# Mutational analysis of a nanobody against a ribosomal subunit interface protein

The target was a ribosomal subunit interface protein from Verrucomicrobiota, possibly a single domain of it.

Target sequence: MKNNLILSGLHFDLKDGHKTLISEKMEKIFKHEEKIIRARIELEHDSKSSSHKNEYVAKGHLELKGTTITISTASDNINKSIDDLVDKLDRGLRRRSRLRRVKRKQGSLNELPQAA

Starting nanobody, numbered sequentially rather than by an antibody scheme: DVQLVESGGGSVQAGGSLRLSCAASGRTSSISSVAWFRQAPGKEREFVVAIRVLINSPSYADSVKGRFTISVDNAKDTVYLQMNSLKPEDTAVYYCAAKPFLRRSSGGYDYWGLGTQVTVSS

A model of the two together, with the target as the first chain:
Amino acid sequence: MKNNLILSGLHFDLKDGHKTLISEKMEKIFKHEEKIIRARIELEHDSKSSSHKNEYVAKGHLELKGTTITISTASDNINKSIDDLVDKLDRGLRRRSRLRRVKRKQGSLNELPQAA
Amino acid sequence: DVQLVESGGGSVQAGGSLRLSCAASGRTSSISSVAWFRQAPGKEREFVVAIRVLINSPSYADSVKGRFTISVDNAKDTVYLQMNSLKPEDTAVYYCAAKPFLRRSSGGYDYWGLGTQVTVSS
């Protein structure tokens, strides 16, 4: 069974409701055929932001065989940042799967980009 | 398909301890949550504890908080229920149940074991 999802908060109080919701949203990430060795999701409240647009940060690290996908999202609402993060992680895994299929046909491929 | 097999049931004196095991086989990598339920004769089946496997997050019924502990051994695809300070009211058949990823949280459990008897004498 898979128990390789780590949740943490930096200046953000992770309550049980948040943990449950994030775990549910991440289930589609763990359903990909790509083997995920470990996933880390960190939520941050950046109170020093001069703009409310980037106050809530969600960071994700997917440790895969041979690479790591790293994505950071920010918005004025933590739930928006989490949703955007999960969507980008999902898209990153789909792109990696597509590029690996193309590499088998062409003999060379670019690796998936790391998110900044 | 997932199969669940419970073991570790038996008879014990009040105040004693038992450890139940739930061995999962088949498509175990698709399991999102494992739960224990129990049913005493003539009563409805009641929730005991569940664990969300991805984050190792348990939720206990109030009647067992502080006495029961759930844990997961992912290498063996096995879930354990450590039952301490047992009371006669804990006497029941204990069932292991599992639900797969992306099943609604309020939905029922899809996979069930056949149960294991626990008897606590006063």

All structures and effects described here came from computational prediction of the complex, and none was measured.

## 1. Positions 29 and 32

The first mutant, Ser29 to Asp with Ser32 to Gly in CDR1, ranked far lower than the starting nanobody. Ser29 had only grazed target Lys2, whereas Ser32 had hydrogen-bonded to Glu27 on the target helix, a bond that a glycine side chain cannot make. No reliable complex was predicted. The starting design remained the incumbent, the parent of every mutant until one outranked it.

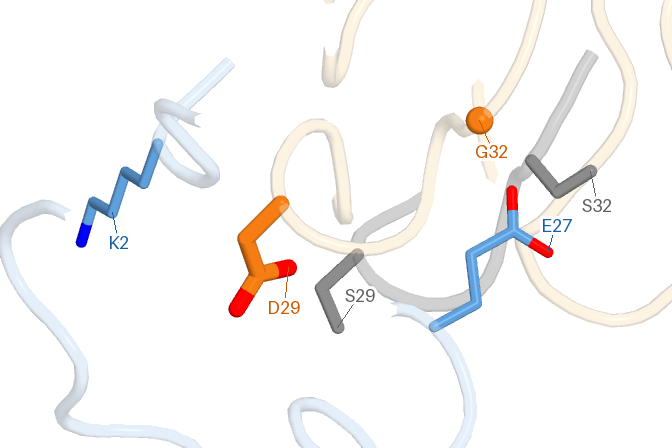
Ser29 to Asp and Ser32 to Gly near target Lys2 and Glu27, with old side chains gray, new ones orange and target residues blue. Each close-up shows one of several predicted models, with close polar atoms joined by dashes; the discussion ignores those that don't recur across predictions.

## 2. Positions 52, 102 and 108

Arg52 to Leu, Leu102 to Asp and Gly108 to Phe were together predicted to be highly damaging, leaving the pose uncertain. Arg52, in CDR2, had hydrogen-bonded to target Ser23 and formed salt bridges with Glu24 and Glu27. In CDR3, Leu102 had lain against target Glu27, Lys28 and Lys31, while Gly108 had no stable contact. Aspartate may have been repelled by Glu27.

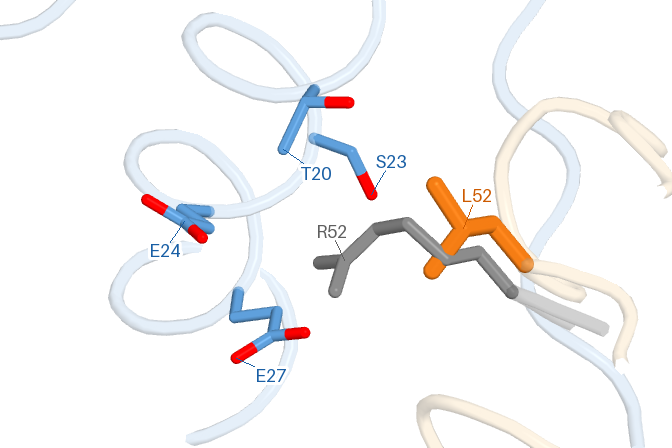
Arg52 to Leu beside target Thr20, Ser23, Glu24 and Glu27.

## 3. Positions 29, 34 and 102

Combining Ser29 to Met, Val34 to Ile and Leu102 to Ile was predicted to be strongly deleterious. The two CDR1 residues had scarcely reached the target, but Leu102 had hydrogen-bonded through its backbone to target Glu27. Branching nearer that backbone might have disturbed the bond, although no dependable pose was available to show it.

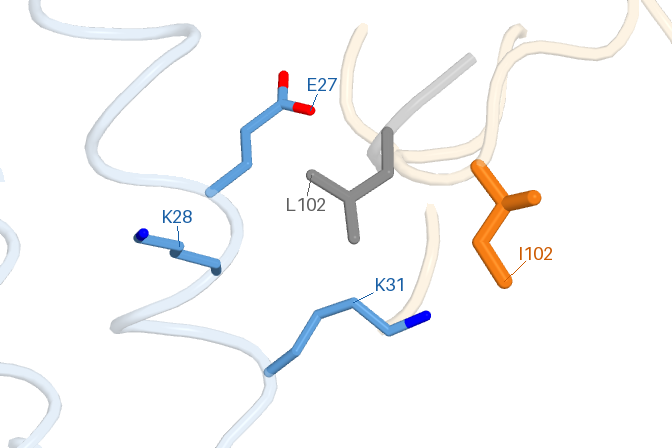
Leu102 to Ile, laid onto the incumbent's pose, with target Glu27, Lys28 and Lys31.

## 4. Positions 54, 101 and 102

The mutant carrying Leu54 to Val, Phe101 to Met and Leu102 to Trp ranked much lower and could not be placed with confidence. Leu54 had paired its backbone with target Lys2 and Leu5 and packed against both, as well as Phe30. Phe101 had covered target Lys2, Glu27, Phe30 and Lys31. Three packing residues changed at once, so none could be singled out.

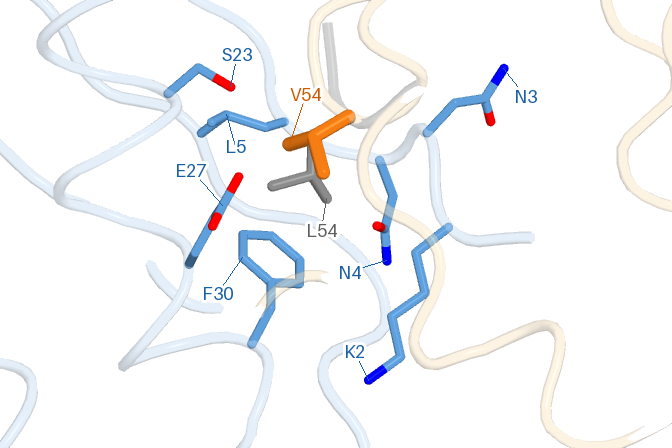
Leu54 to Val, laid onto the incumbent's pose, near target Lys2, Leu5 and Phe30.

## 5. Positions 55 and 102

Ile55 to Glu with Leu102 to Met was predicted to be severely damaging, and no credible pose emerged. Ile55 had sat between the target's strand (Leu5, Leu7) and helix (Lys19, Ser23). Burying a carboxylate beside two leucines was plausibly costly, though the methionine may also have contributed.

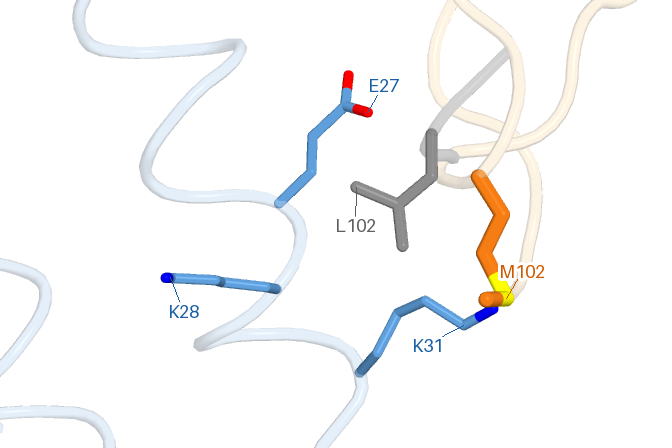
Leu102 to Met, laid onto the incumbent's pose, with target Glu27, Lys28 and Lys31.

## 6. Positions 52 and 54

Two CDR2 mutations, Arg52 to Lys and Leu54 to Trp, ranked far lower together and gave no trustworthy complex. Lysine kept the charge that had paired with the target's glutamates, albeit with shorter reach. Tryptophan may have been too large for the space leucine had filled beside target Leu5 and Phe30.

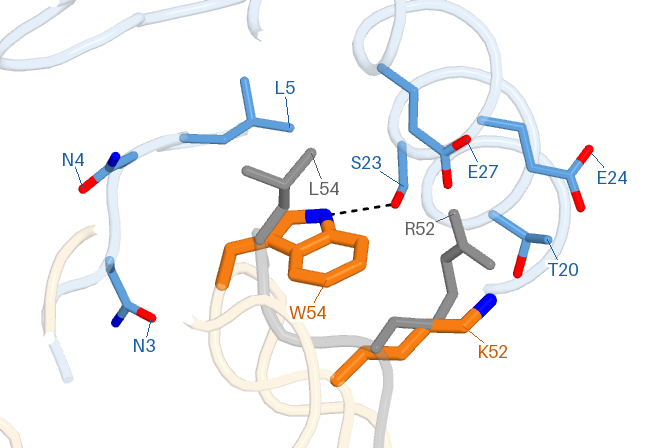
Leu54 to Trp and Arg52 to Lys near target Leu5, Ser23, Glu24 and Glu27.

## 7. Positions 32, 53 and 54

Ser32 to Gly, Val53 to Ala and Leu54 to Lys were jointly predicted to be very deleterious, with the pose unresolved. The mutations removed the hydroxyl bonded to target Glu27, shortened the side chain resting on target Met1 and put a charge at a largely hydrophobic contact. Any of these could have mattered.

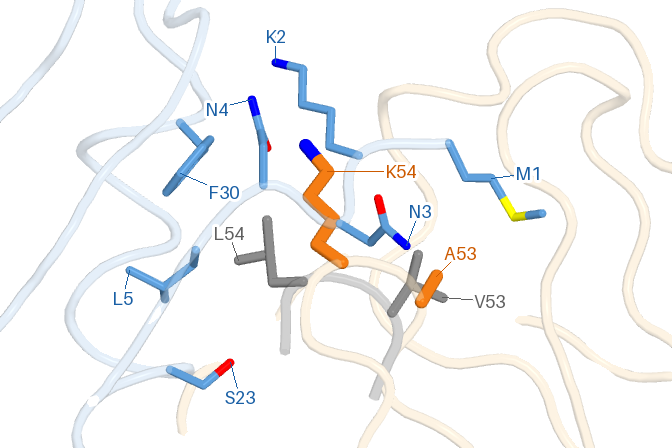
Leu54 to Lys and Val53 to Ala, laid onto the incumbent's pose, near target Met1, Leu5 and Phe30.

## 8. Positions 32 and 54

With Ser32 to Asp and Leu54 to Gly, the nanobody ranked lower and adopted a different pose. Asp32 formed a salt bridge with target Lys59, and Gly54 merely brushed target Ser72. Losing the leucine anchor, or bringing an acid toward target Glu27, may have disfavored the original site. The starting design stayed the incumbent.

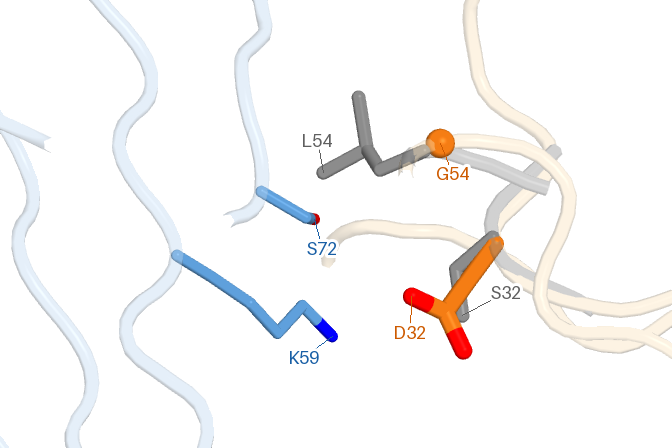
Leu54 to Gly and Ser32 to Asp with target Lys59 and Ser72, the old binder laid onto the new pose.

## 9. Positions 53 and 102

Pairing Val53 to Phe with Leu102 to Asp was predicted to be highly damaging. A bulky ring replaced the valine on target Met1, and an acid again replaced the leucine beside target Glu27. Without a reliable pose, crowding and repulsion could not be told apart.

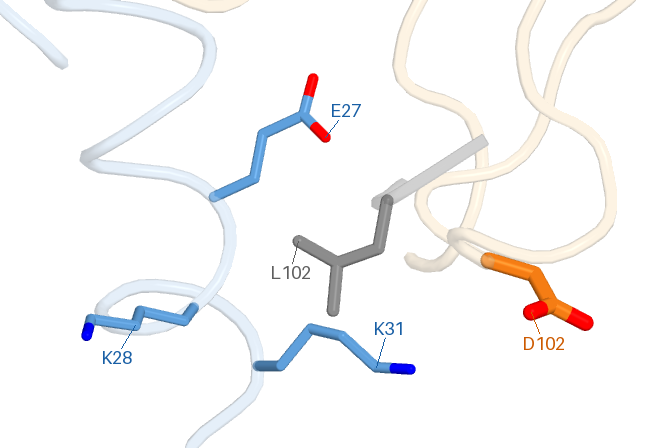
Leu102 to Asp, laid onto the incumbent's pose, with target Glu27, Lys28 and Lys31.

## 10. Positions 31, 32 and 34

A CDR1 mutant with Ile31 to Pro, Ser32 to Thr and Val34 to Pro ranked far lower, lacking any well-defined placement. Ile31 had packed against target Met1. Although threonine retained a hydroxyl for target Glu27, two prolines, which constrain the backbone and lack an amide hydrogen, could have distorted the loop.

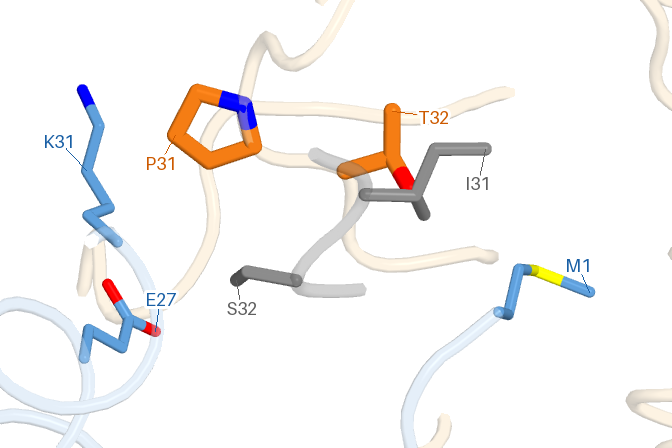
Ser32 to Thr and Ile31 to Pro, laid onto the incumbent's pose, near target Met1, Glu27 and Lys31.

## 11. Positions 31 and 53

Ile31 to Gln and Val53 to Ile were predicted to be strongly deleterious in combination, and the complex was again uncertain. Both original residues had packed against target Met1. Polar glutamine was the larger chemical departure and perhaps suited that methionine poorly.

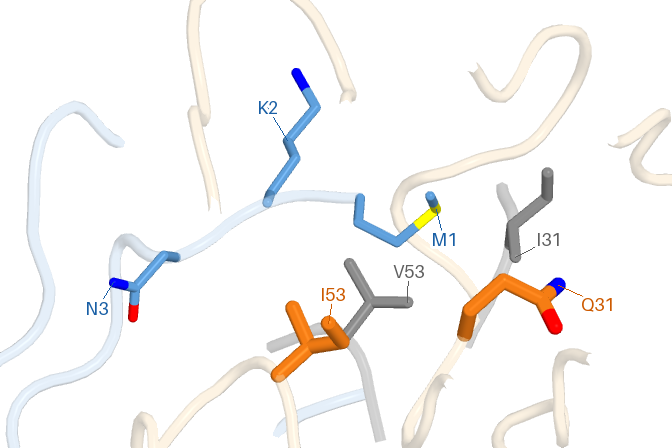
Val53 to Ile and Ile31 to Gln beside target Met1, Lys2 and Asn3.

## 12. Positions 32 and 52

Ser32 to Gly with Arg52 to Leu was predicted to be advantageous, and this mutant became the incumbent. Gly32 only grazed target Glu27, and Leu52 exchanged arginine's hydrogen bond and salt bridges for packing against target Thr20. Elsewhere, Leu54 gained contact with target Met26 and framework Val79 with target Met1, while framework Asn74 lost its hydrogen bond to target Asn3.

Added nonpolar contact apparently outweighed the polar bonds, which often contribute little when exposed to water. Both mutations had appeared in lower-ranking mutants, so their value seemed to depend on their partners.

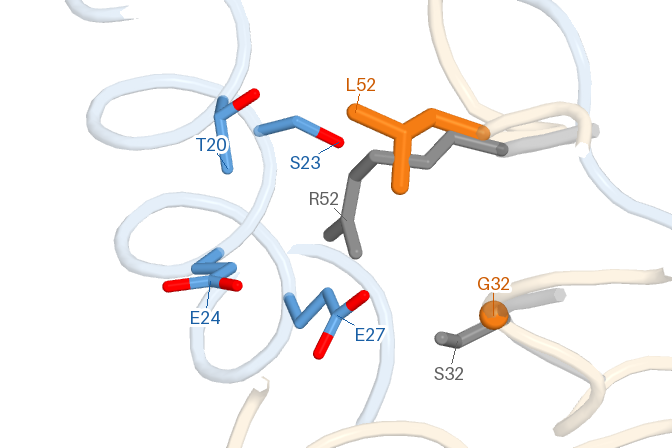
Arg52 to Leu and Ser32 to Gly beside target Thr20, Ser23, Glu24 and Glu27.

## 13. Positions 29 and 102

Adding Ser29 to Asp and Leu102 to Gly ranked higher, and both were carried forward. Asp29 still made only marginal contact with target Lys2. Gly102 gave up leucine's packing but kept the backbone hydrogen bond to target Glu27. Binder Ser105 gained backbone and side-chain hydrogen bonds to target Glu24, and Asn74 recovered its bond to target Asn3, although Leu52, Ile55 and Asn74 each lost a packing contact.

Glycine may have let CDR3 settle against the helix, but its effect was not isolated. Asp29 and Gly32, unfavorable together in the first mutant, now coexisted in the incumbent.

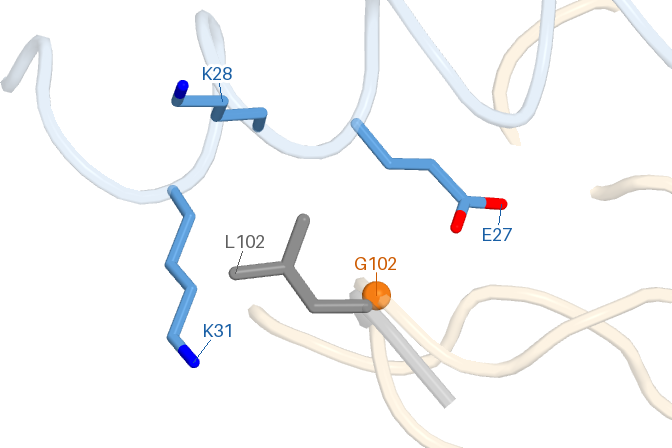
Leu102 to Gly beside target Glu27, Lys28 and Lys31.

## 14. Positions 29 and 53

Reverting Asp29 to Ser while changing Val53 to Phe was predicted to be severely damaging. Ser29 made no lasting contact, and Phe53 packed against target Met1 as valine had. However, Ile31 lost target Met1, Leu54 its packing on target Lys2, and Asn74 its bond to target Asn3. The ring may have displaced the target's N-terminus, a cost apparently not offset by added contacts with target Leu7, Asp16 and Thr20.

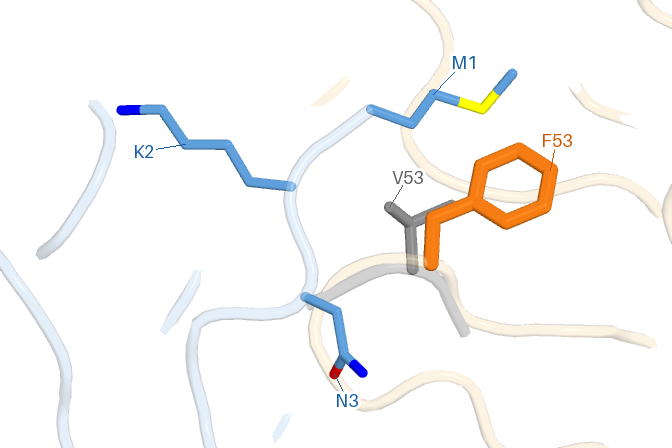
Val53 to Phe beside target Met1, Lys2 and Asn3.

## 15. Positions 53, 55 and 101

Val53 to Ile, Ile55 to Val and Phe101 to Met were collectively predicted to be beneficial, producing a new incumbent. Ile53 stayed on target Met1, and Met101 retained the ring's contacts with target Lys2, Glu27, Phe30 and Lys31. Val55 kept target Leu5 and Ser23 and traded Lys19 for Leu7.

Binder Ser57 now covered target Lys19, and Leu52 regained target Thr20. Asn74 packed against target Asn3 instead of hydrogen-bonding to it, and Leu54 no longer packed against target Lys2. These modest changes in hydrophobic shape probably improved the fit, though none could be credited alone.

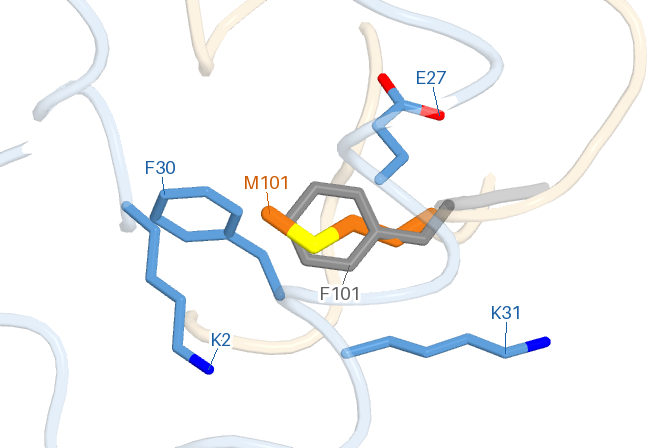
Phe101 to Met among target Lys2, Glu27, Phe30 and Lys31.

## 16. Positions 28 and 54

The mutant with Thr28 to Trp and Leu54 to Tyr ranked much lower and had no convincing pose. Thr28, in CDR1, had been peripheral, whereas Leu54 had nestled among target Leu5, Met26, Glu27 and Phe30. Smaller, charged and aromatic replacements had now all accompanied losses, suggesting a site closely matched to leucine.

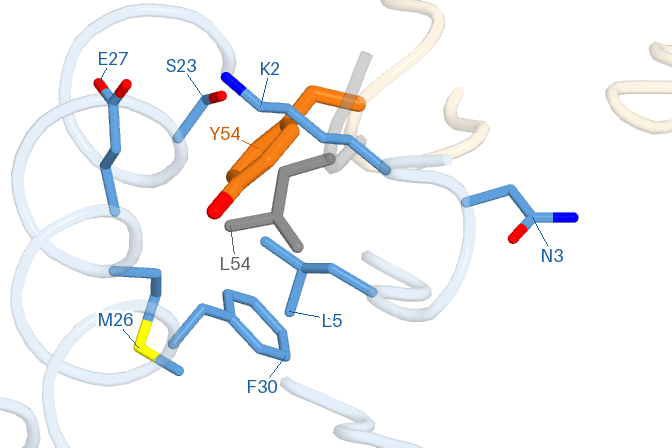
Leu54 to Tyr near target Leu5, Met26, Glu27 and Phe30.

## 17. Positions 55, 102 and 105

Together, Val55 to Leu, Gly102 to Met and Ser105 to Asn were predicted to be very deleterious, leaving the complex poorly defined. All three enlarged residues that had touched the target: Val55 at Leu5, Leu7 and Ser23, Gly102 at Glu27, and Ser105 at Glu24. Crowding was a possible cause.

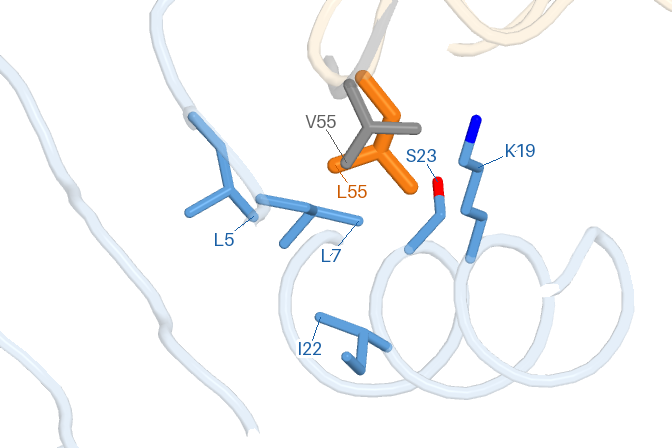
Val55 to Leu, laid onto the incumbent's pose, near target Leu5, Leu7, Lys19 and Ser23.

## 18. Positions 53, 55 and 101

Ile53 to Phe, with the reversions Val55 to Ile and Met101 to Phe, ranked far lower. Phe53 still met target Met1 and Ile55 added target Lys19, but Phe101 missed target Lys2. Framework Asp77 lost its hydrogen bond to the target Met1 backbone, and Asn74 and Ser57 lost packing, while binder Ser59 gained a bond to target Asp16. Since both reversions restored residues of earlier incumbents, the ring at 53 was the likeliest cause.

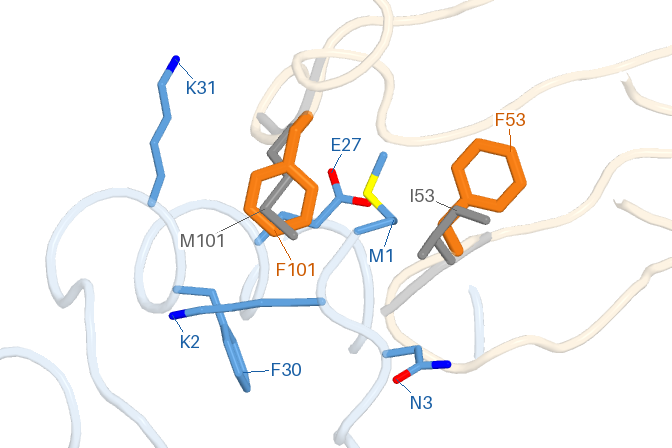
Met101 to Phe and Ile53 to Phe near target Met1, Lys2, Phe30 and Lys31.

## 19. Positions 102 and 103

Gly102 to Tyr and Arg103 to His were predicted to be highly damaging as a pair. Tyr102 packed against target Lys28 but lost the backbone bond to target Glu27. His103 gave up arginine's faint contacts with target Glu24 and Glu27, and Ser105 lost its bonding to Glu24. Tyrosine's bulk may have lifted CDR3 from the helix, and losing a positive charge near the glutamates may have compounded this.

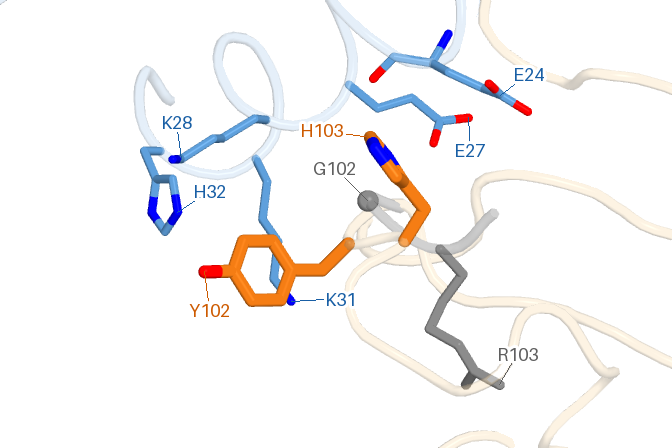
Gly102 to Tyr and Arg103 to His beside target Glu24, Glu27, Lys28 and Lys31.

## The final design and the preferences of the target

Mutant 15 was the best overall, ranking far higher than the start with a confidently predicted interface. It carried Asp29, Gly32, Leu52, Ile53, Val55, Met101 and Gly102.

Final sequence: DVQLVESGGGSVQAGGSLRLSCAASGRTDSIGSVAWFRQAPGKEREFVVAILILVNSPSYADSVKGRFTISVDNAKDTVYLQMNSLKPEDTAVYYCAAKPMGRRSSGGYDYWGLGTQVTVSS

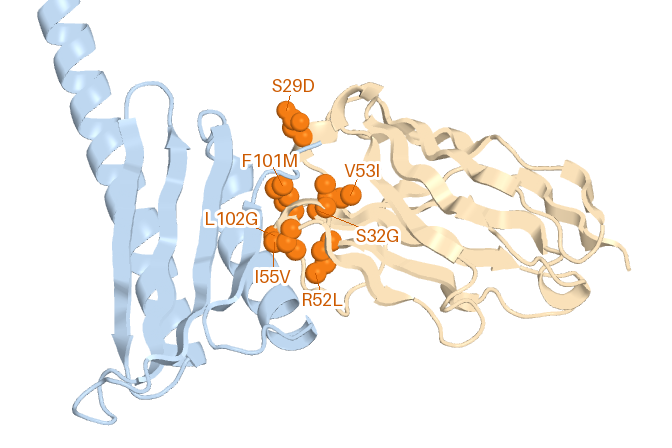
The final complex, with the target pale blue, the binder pale orange and side chains differing from the start as orange spheres.

The predictions favored a mainly aliphatic CDR2 lying between the target's strand and helix. Leu54 was central, pairing its backbone with target Leu5 and packing against Leu5, Met26, Glu27 and Phe30. It was flanked by valine at 55 against target Leu5, Leu7 and Ser23, and leucine at 52 against target Thr20.

The target's N-terminus was best served by isoleucines at binder positions 31 and 53 around Met1, with Asp29 and Asp77 hydrogen-bonding to the Met1 backbone in the final model. Along the helix, the predictions favored a flexible hydrophobe at 101, glycine at 102 with its backbone bonded to target Glu27, and serine at 105 for target Glu24. Salt bridges from position 52 appeared dispensable.

They disfavored replacing Leu54, an aromatic ring at 53, acidic or bulky aromatic residues at 102, an acid at 55 and prolines in CDR1. Because every mutant combined several mutations, these preferences remained inferences about predicted binding.